Target, a bacterial single-stranded DNA-binding protein: MPMRTKESLWGFFASDPQLSFNEDGEARMFAWIGQEQFERNPDGSFTQGETKFYPFKMFRRSAEHAYEKFARGDNFVASGHVQKFSYTKNGETVSGEEFIATHIGPDAARTSYAVDRGRSRSQQVESAPIEAPDPTLPQQPSPRPMTL

Starting antibody Fv (each chain numbered sequentially; H: marks heavy-chain residues, L: light-chain residues, and target residues have no prefix): VH: QVQLQQSDAELVKPGASVKISCKASGYTFTTYTMHWVKQKPEQGLEWIGYIKFGSGNTKYNEKFKGKATLTADKSSSTAYMQLNSLTSEDSAVYFCKMRPPGYWGQGTTLTVSS VL: DIVMTQSQKFMSTSLGNRVSVTCKASQNIFNLLAWFQQKPGQSPKTLIYSATNRFSGVPDRFTGSGSGTDFTLTINNVQSEDLAEYFCQQTFQSPYTFGGGTKLEIK

The two are predicted to dock like this:
């Protein structure tokens, strides 16, 4: 069975995340994200180009988590897919790209953060953790989705 | 429907502190942000800060750092704003606002008088 | 801090007319702008979010438009209950600043 992969996106939040809920109470998060552009010069140096901005969306529980944890200026890496769109405005075709993410985390190379590593591993194992802490344990499902 | 019920009007002396509450009801809250807003008749609306109920994280308008302290109690669905070292400049109506979705509390009038 | 400017502080109109309230941001805020209505003696009510989306229960005679720095709230077929002050607020970045307000009078 092949490895499951998705497209990746990295950049920064250009706006604070916005949260909303549909009629079924499912969360939707929207933000503007930015990507800095760099062009290599013939001498090996780099020139910074114009930053590009794109719509960014997440749904359901991952949207709630991202809303709680990210703000304008935060650097991130996300997994999902690019969705292209087009529509007519004033008789002209407008087209663009948005990213639909299912996973997101801070970009570790550009983010200073601490991880809160509860004690769940030590209470679940054979109860004799005399070595380095176990990397991970299965997590319980998140609480019920919020309704509107 | 969602309702935000704020605590009653306060009349206090300069130098005192006050704690204003905002109780949310009408559905289960697992993720939302409670914002606080100051309104004076001639100065309009000012954003004070927020608290996220999910994480407890706060953000303050720099103007209100040291003046306001935001806390929340998840079990009672109540947000609190404490205002310290009160002066006449703190006399205003204070609103809580829940986002999402976008409901406002009824406001709490604070009068600081010697 | 992003300055939100509502250049018209007072507006007067008649029942059934169309009126437009404007709001200008001091920098690009994309579409991250909200509109609020505050009737005398009451708390504000959310009308519009993300520049164009009506909040639940808001009549369709209220419409929002604009992006970038220039935004408009349009009230069609003005009703007597529309007597209020209207504020914009940017939700792009903290501090989430408000416009100075526009008071609408109905004759």
């Amino acid at each position: 069975m092949p490895m499951r992969t998705k497209e990746s996106l990295w950049g920064f939040f250009a706006s604070d995340p916005q949260l909303s809920f549909n009629e079924d109470g499912e969360a939707r998060m929207f933000a503007w994200i930015g990507q800095e552009q760099f062009e290599r010069n013939p001498d090996g140096s780099f020139t910074q180009g114009e930053t590009k901005f794109y719509p960014f969306k997440m749904f359901r529980r991952s949207a709630e988590h991202a809303y709680e944890k990210f703000a304008r200026g935060d650097n991130f890496v996300a997994s999902g897919h690019v969705q292209k769109f087009s529509y007519t405005k004033n008789g002209e075709t407008v087209s663009g790209e948005e990213f639909i993410a299912t996973h997101i985390g801070p970009d570790a190379a550009r983010t200073s953060y601490a991880v809160d590593r509860g004690r769940s591993r030590s209470q679940q194992v054979e109860s004799a953790p005399i070595e380095a802490p176990d990397p991970t344990l299965p997590q319980q499902p998140s609480p019920r989705p919020m309704t509107l | 429907q969602v309702q935000l019920q704020q605590s009653d009007a306060e009349l206090v002396k300069p130098g005192a502190s006050v704690k204003i509450s905002c109780k949310a009801s009408g559905y289960t809250f697992t993720t939302y942000t409670m914002h606080w807003v100051k309104q004076k008749p001639e100065q309009g609306l000012e954003w004070i800060g927020y608290i996220k109920f999910g994480s407890g994280n706060t953000k303050y308008n720099e103007k209100f750092k040291g003046k306001a302290t935001l806390t929340a109690d998840k079990s009672s669905s109540t947000a609190y704003m404490q205002l310290n070292s009160l002066t006449s400049e703190d006399s205003a109506v204070y609103f809580c606002k829940m986002r999402p979705p976008g409901y406002w509390g009824q406001g709490t009038t604070l009068t600081v008088s010697s | 801090d992003i300055v939100m400017t509502q250049s018209q502080k007072f507006m007067s109109t008649s029942l059934g007319n169309r009126v437009s309230v404007t709001c200008k941001a001091s920098q690009n805020i994309f579409n991250l702008l909200a509109w609020f209505q505050q009737k005398p003696g009451q708390s504000p009510k959310t009308l519009i979010y993300s520049a164009t989306n009506r909040f639940s229960g808001v009549p369709d005679r209220f419409t929002g438009s604009g992006s970038g720095t220039d935004f408009t709230l349009t009230i069609n077929n003005v009703q007597s209950e529309d007597l209020a002050e209207y504020f914009c607020q940017q939700t792009f970045q903290s501090p989430y600043t408000f416009g100075g307000g526009t008071k609408l009078e109905i004759k």

All structures and binding effects described here come from computed models of the complex, not from measurements.

## Design 1: H:F29K

The first edit puts lysine in place of a phenylalanine in CDR-H1 that has no consistent contact with the target.

The edit is predicted to be advantageous, and this becomes the best design so far. H:K29 lies against target F21 and G25, while nearby H:T31 gains contact with L19. Lysine has a long, flexible hydrocarbon stem that can rest on an aromatic ring while its charged tip stays in a polar environment. The benefit probably comes from extending the interface over this strand region of the target.

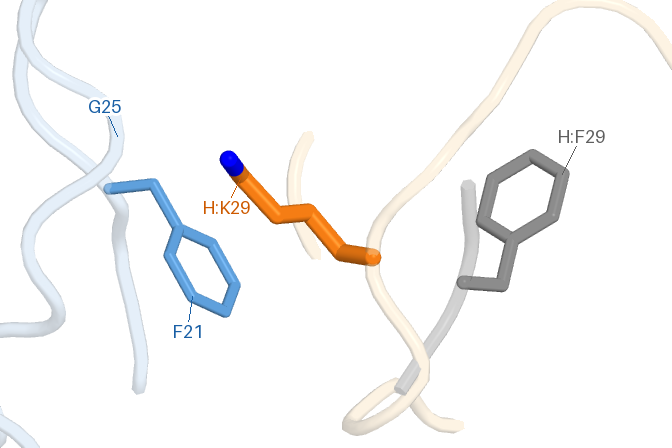
H:F29K near target F21 and G25, with the old binder overlaid on the new pose, the old side chain in gray, the new one in orange and target residues in blue. In every panel, a dashed line is a polar contact in that particular model; the text goes by what most predictions agree on, which may be fewer bonds.

## Design 2: H:R99D

With H:F29K in place, an arginine in CDR-H3 becomes aspartate, which shortens the side chain and reverses its charge. The arginine forms a hydrogen bond to target Q18.

This edit is computed to be favorable and is carried forward. The bond to Q18 disappears, and the backbone of H:D99 bonds to target Y67 instead. Since the new bond does not use the carboxylate, the gain may owe more to removing a long, bulky arginine than to adding a negative charge.

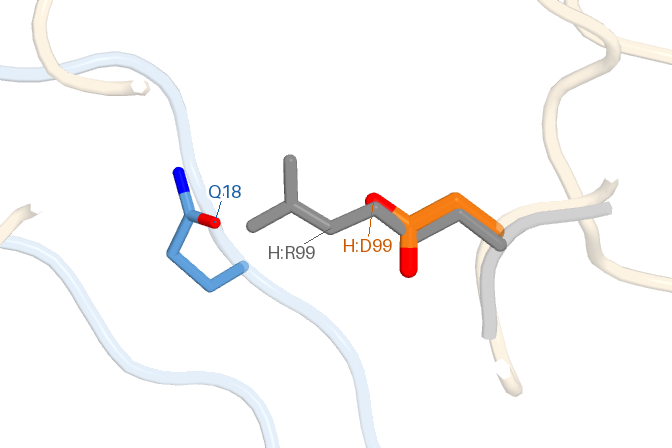
H:R99D shown with target Q18.

## Design 3: L:S94A

This edit removes the hydroxyl from a CDR-L3 serine that only grazes target D16.

The change is predicted to be neutral, so the serine stays. Alanine brushes D16 just as lightly, suggesting that the hydroxyl contributes little to the interface.

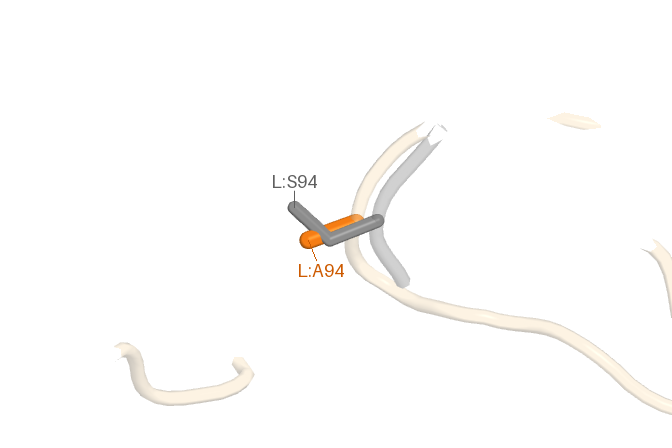
The site of L:S94A, with no target residue near enough to be drawn.

## Design 4: H:D99N

Asparagine keeps the shape of the CDR-H3 aspartate but removes its charge. In the best design so far, H:D99 bonds to target Y67 through its backbone.

The swap is predicted to be tolerated, with no gain, and aspartate is retained. H:N99 has only slight contact with Y67, while the backbone of L:S94 picks up a hydrogen bond to target D16. Negative charge therefore seems unnecessary here. What aspartate and asparagine share is that both are much shorter than the original arginine and lack its positive charge.

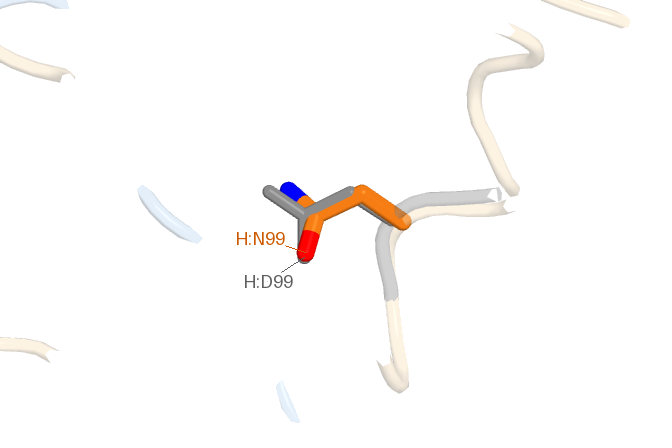
The site of H:D99N, where no target residue lies close enough to appear.

## Design 5: H:T31Y

A small CDR-H1 threonine is exchanged for tyrosine. The threonine nestles among target L19 and the helix residues E64, Y67 and E68, and it hydrogen-bonds to E64.

The result is computed to be unfavorable, and the edit is dropped. Tyrosine still touches E64 and E68, but it loses L19, Y67 and the hydrogen bond. The ring is probably too large for the niche between strand and helix, and its hydroxyl sits too far from the backbone to stand in for threonine's.

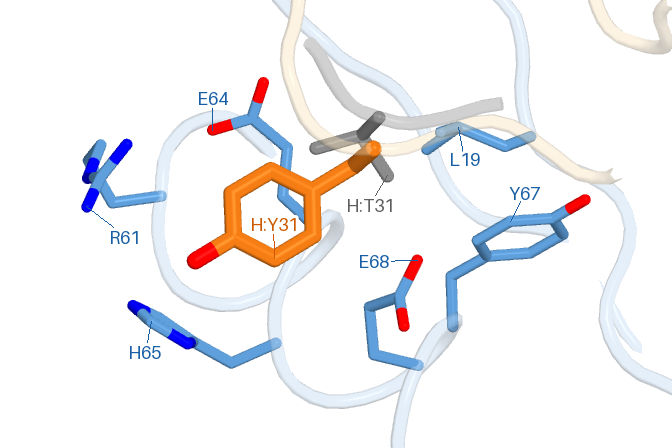
H:T31Y among target L19, R61, E64, H65, Y67 and E68.

## Design 6: L:F92S

In CDR-L3, a phenylalanine becomes serine. Its ring rests against the target loop residues A14, S15 and R72, and its backbone bonds to the backbone of D16.

The edit is predicted to be advantageous and joins H:F29K and H:R99D in the best design so far. Serine gives up the ring's contacts but preserves the backbone bond. Elsewhere, L:F30 now reaches target A14, and H:K52 settles against Y67. One plausible reading is that the ring crowds a largely polar patch, and a smaller residue lets other parts of the antibody fit more closely.

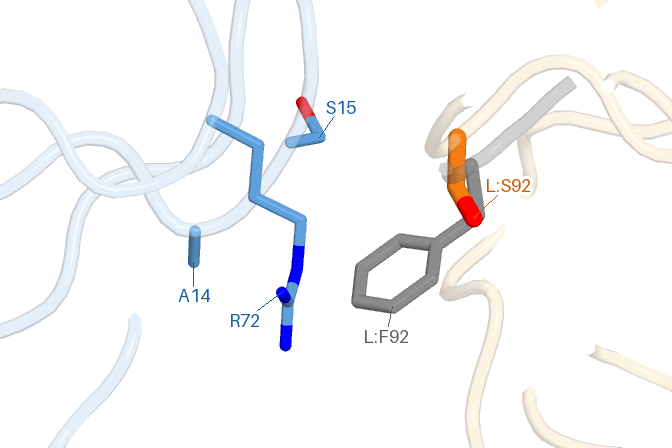
L:F92S beside target A14, S15 and R72.

## Design 7: H:G54R

Arginine replaces a CDR-H2 glycine that has only marginal contact with target E68, bringing a positive charge near the acidic face of the helix.

The effect is computed to be neutral, and glycine is kept. H:R54 merely skims E64 and E68 without forming a salt bridge, and H:K52 loses its packing against Y67. Opposite charges near one another apparently offer little unless the side chains actually pair.

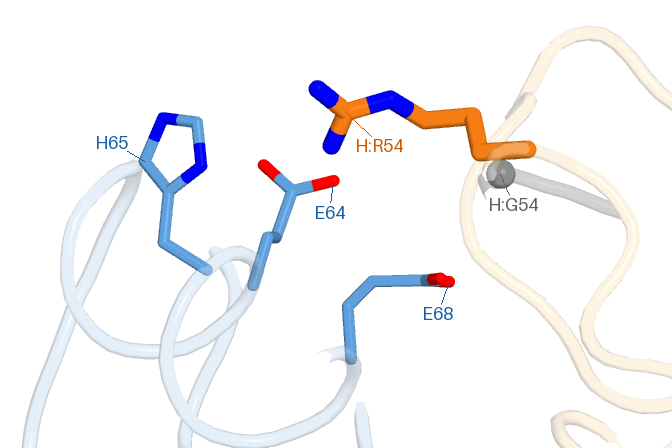
H:G54R with target E64, H65 and E68.

## Design 8: L:Q93E

This CDR-L3 glutamine lies along target R72 and hydrogen-bonds to it. Glutamate has nearly the same shape but carries a negative charge.

The edit is predicted to be tolerated without improving on the best design so far, so it is not adopted. L:E93 stays against R72 and forms a salt bridge with it, and the backbone of L:S94 bonds to target D16. The ion pair may gain little over the existing hydrogen bond because charged groups pay more to shed water.

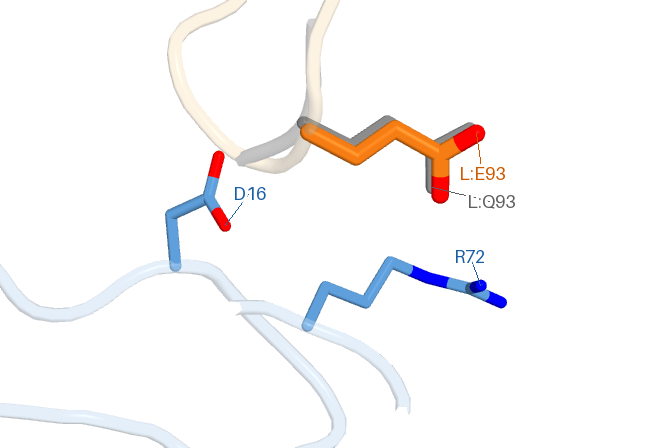
L:Q93E next to target D16 and R72.

## Design 9: H:P100F

A CDR-H3 proline that sits against the hydrophobic target residues L19 and F21 is changed to the larger phenylalanine.

This edit is predicted to be severely damaging and is discarded. The ring touches L19, S20 and F21, and new hydrogen bonds run from H:D99 to Y67 and from L:T91 to Q18. However, packing is lost between H:K29 and G25, H:K52 and Y67, and L:L32 and Q18. Losses across several loops suggest that the added bulk shifts the whole fit. Proline's rigid backbone may also help hold CDR-H3 in shape.

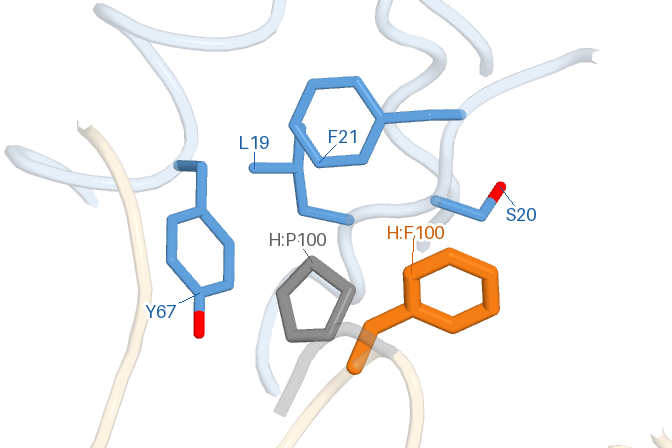
H:P100F with target L19, S20, F21 and Y67.

## Design 10: L:Q93R

The glutamine that contacts and hydrogen-bonds to target R72 is now replaced by arginine.

The outcome is computed to be neutral, leaving glutamine in place. L:R93 still lies against R72, although this brings two positive charges together. Neutral, negative and positive side chains all fare similarly here, so the contact they share along R72 may matter more than charge.

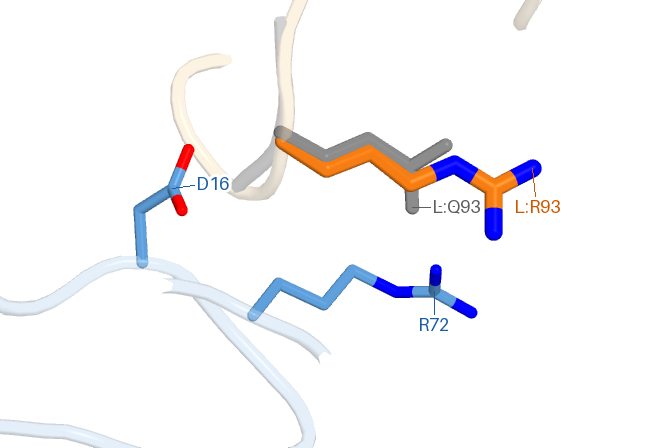
L:Q93R alongside target D16 and R72.

## Design 11: L:S92T

Threonine adds a methyl group to the CDR-L3 serine whose backbone bonds to that of target D16.

The addition is predicted to be tolerated but brings no advantage, and serine remains. L:T92 preserves the backbone bond and touches S15, while L:T91 gains a hydrogen bond to Q18. Both small polar residues suit this position, consistent with the idea that the original phenylalanine is too bulky.

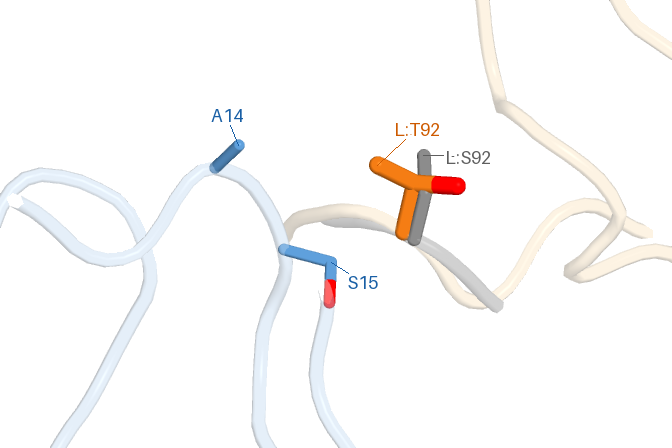
L:S92T near target A14 and S15.

## Design 12: H:T31D

Aspartate, similar in size but charged, replaces the CDR-H1 threonine that contacts target L19, E64, Y67 and E68 and hydrogen-bonds to E64.

The substitution is predicted to be damaging and is set aside. H:D31 loses those interactions and places its negative charge near E64, and a new bond from L:T91 to Q18 does not compensate. Repulsion probably contributes, but uncharged tyrosine also fares worse here. The common factor seems to be the loss of threonine's snug fit and its bond to E64.

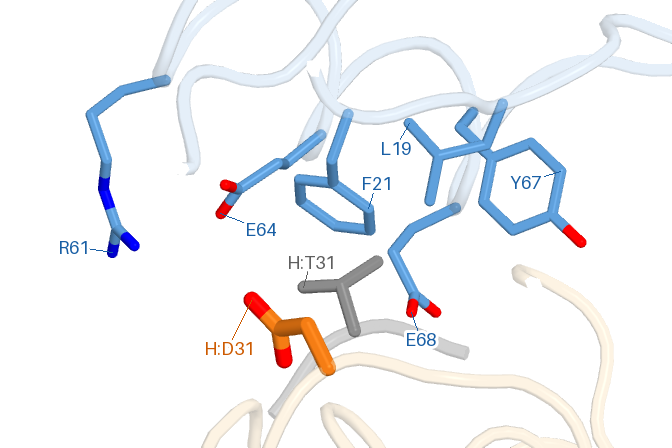
H:T31D surrounded by target L19, F21, R61, E64, Y67 and E68.

## Design 13: L:L32G

This edit strips the side chain from a CDR-L1 leucine that leans on target Q18 and W32.

The change is computed to be neutral, and leucine is retained. Glycine hardly reaches Q18, L:T91 loses its backbone bond to that residue, and H:K52 no longer lies against Y67. Meanwhile, L:S50 gains a hydrogen bond to Q18. That bond may offset some of the losses, but the contacts do not fully explain why the edit costs so little.

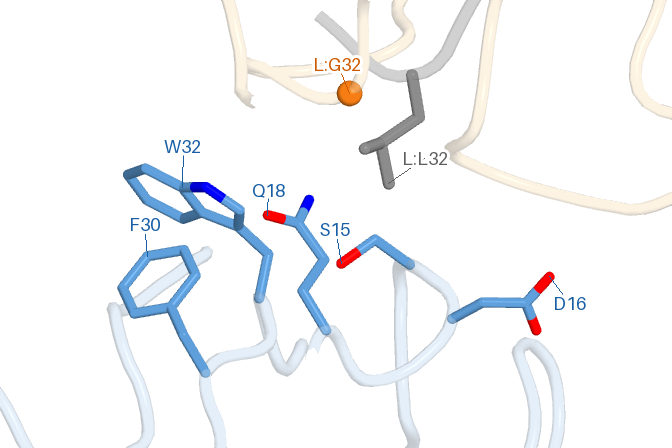
L:L32G with target S15, D16, Q18, F30 and W32.

## Design 14: H:Y32W

Tryptophan takes the place of a CDR-H1 tyrosine that has only a glancing contact with target E68.

The larger ring is predicted to be tolerated, with no benefit, so tyrosine stays. H:W32 makes the same faint contact, and its extra surface probably finds nothing on the target to cover.

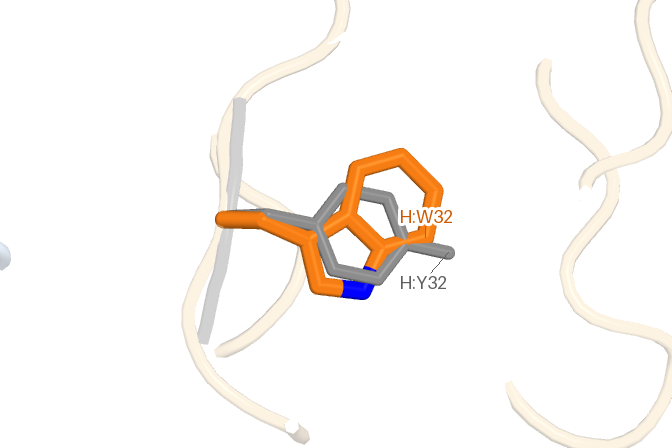
The site of H:Y32W, with no target residue within drawing range.

## Design 15: H:G54I

The CDR-H2 glycine at the fringe of target E68 becomes a branched, hydrophobic isoleucine.

This edit is computed to be neutral and is not kept. H:I54 makes no lasting contact with the target, H:K52 loses its packing against Y67, and the backbone bond from H:S55 to E68 disappears. As with arginine, a side chain here seems to find no useful partner.

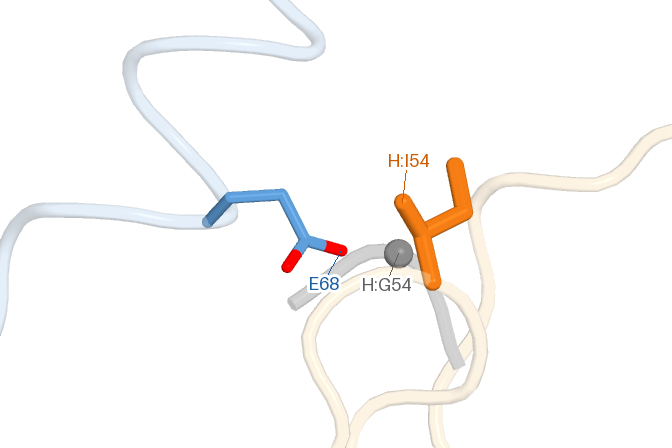
H:G54I shown with target E68.

## The resulting antibody

The best design overall is design 6, which carries H:F29K, H:R99D and L:F92S. It is predicted to be far more favorable than the starting antibody, and its interface is modelled with confidence.

Final sequence: VH: QVQLQQSDAELVKPGASVKISCKASGYTKTTYTMHWVKQKPEQGLEWIGYIKFGSGNTKYNEKFKGKATLTADKSSSTAYMQLNSLTSEDSAVYFCKMDPPGYWGQGTTLTVSS VL: DIVMTQSQKFMSTSLGNRVSVTCKASQNIFNLLAWFQQKPGQSPKTLIYSATNRFSGVPDRFTGSGSGTDFTLTINNVQSEDLAEYFCQQTSQSPYTFGGGTKLEIK

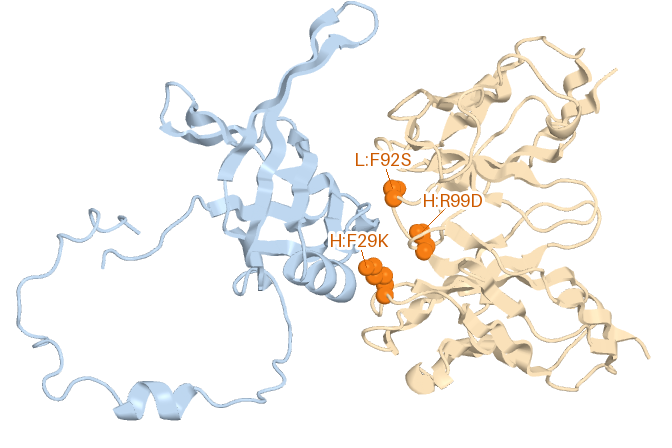
The final complex, with the target in pale blue, the binder in pale orange and the side chains that differ from the start as orange spheres.

## What this target favors

On the heavy chain, the predictions favor compact residues where the fit is close. H:T31 fills the niche between target L19 and the helix and bonds to E64, while H:P100 covers L19 and F21. The long H:K29 reaches F21 and G25, bonding to the latter's backbone. H:T33, H:K52 and H:S55 supply hydrogen bonds to Y67 and E68, though these positions were not varied. At H:99, a short aspartate or asparagine is preferred over arginine.

On the light chain, the models favor serine or threonine at L:92, with its backbone bonded to target D16. Among the untested positions, L:Y96 also bonds to D16, L:T91 to Q18 and L:N31 to W32, and the aromatic L:F30 covers A14, W32 and F53. L:93 accepts glutamine, glutamate or arginine against R72, and the edits at H:32, H:54, L:32 and L:94 make little predicted difference.

The predictions argue against bulky aromatic rings at H:31, L:92 and especially H:100, and against a negative charge at H:31 beside target E64. Overall, they favor side chains that fit the available space while preserving the surrounding contacts.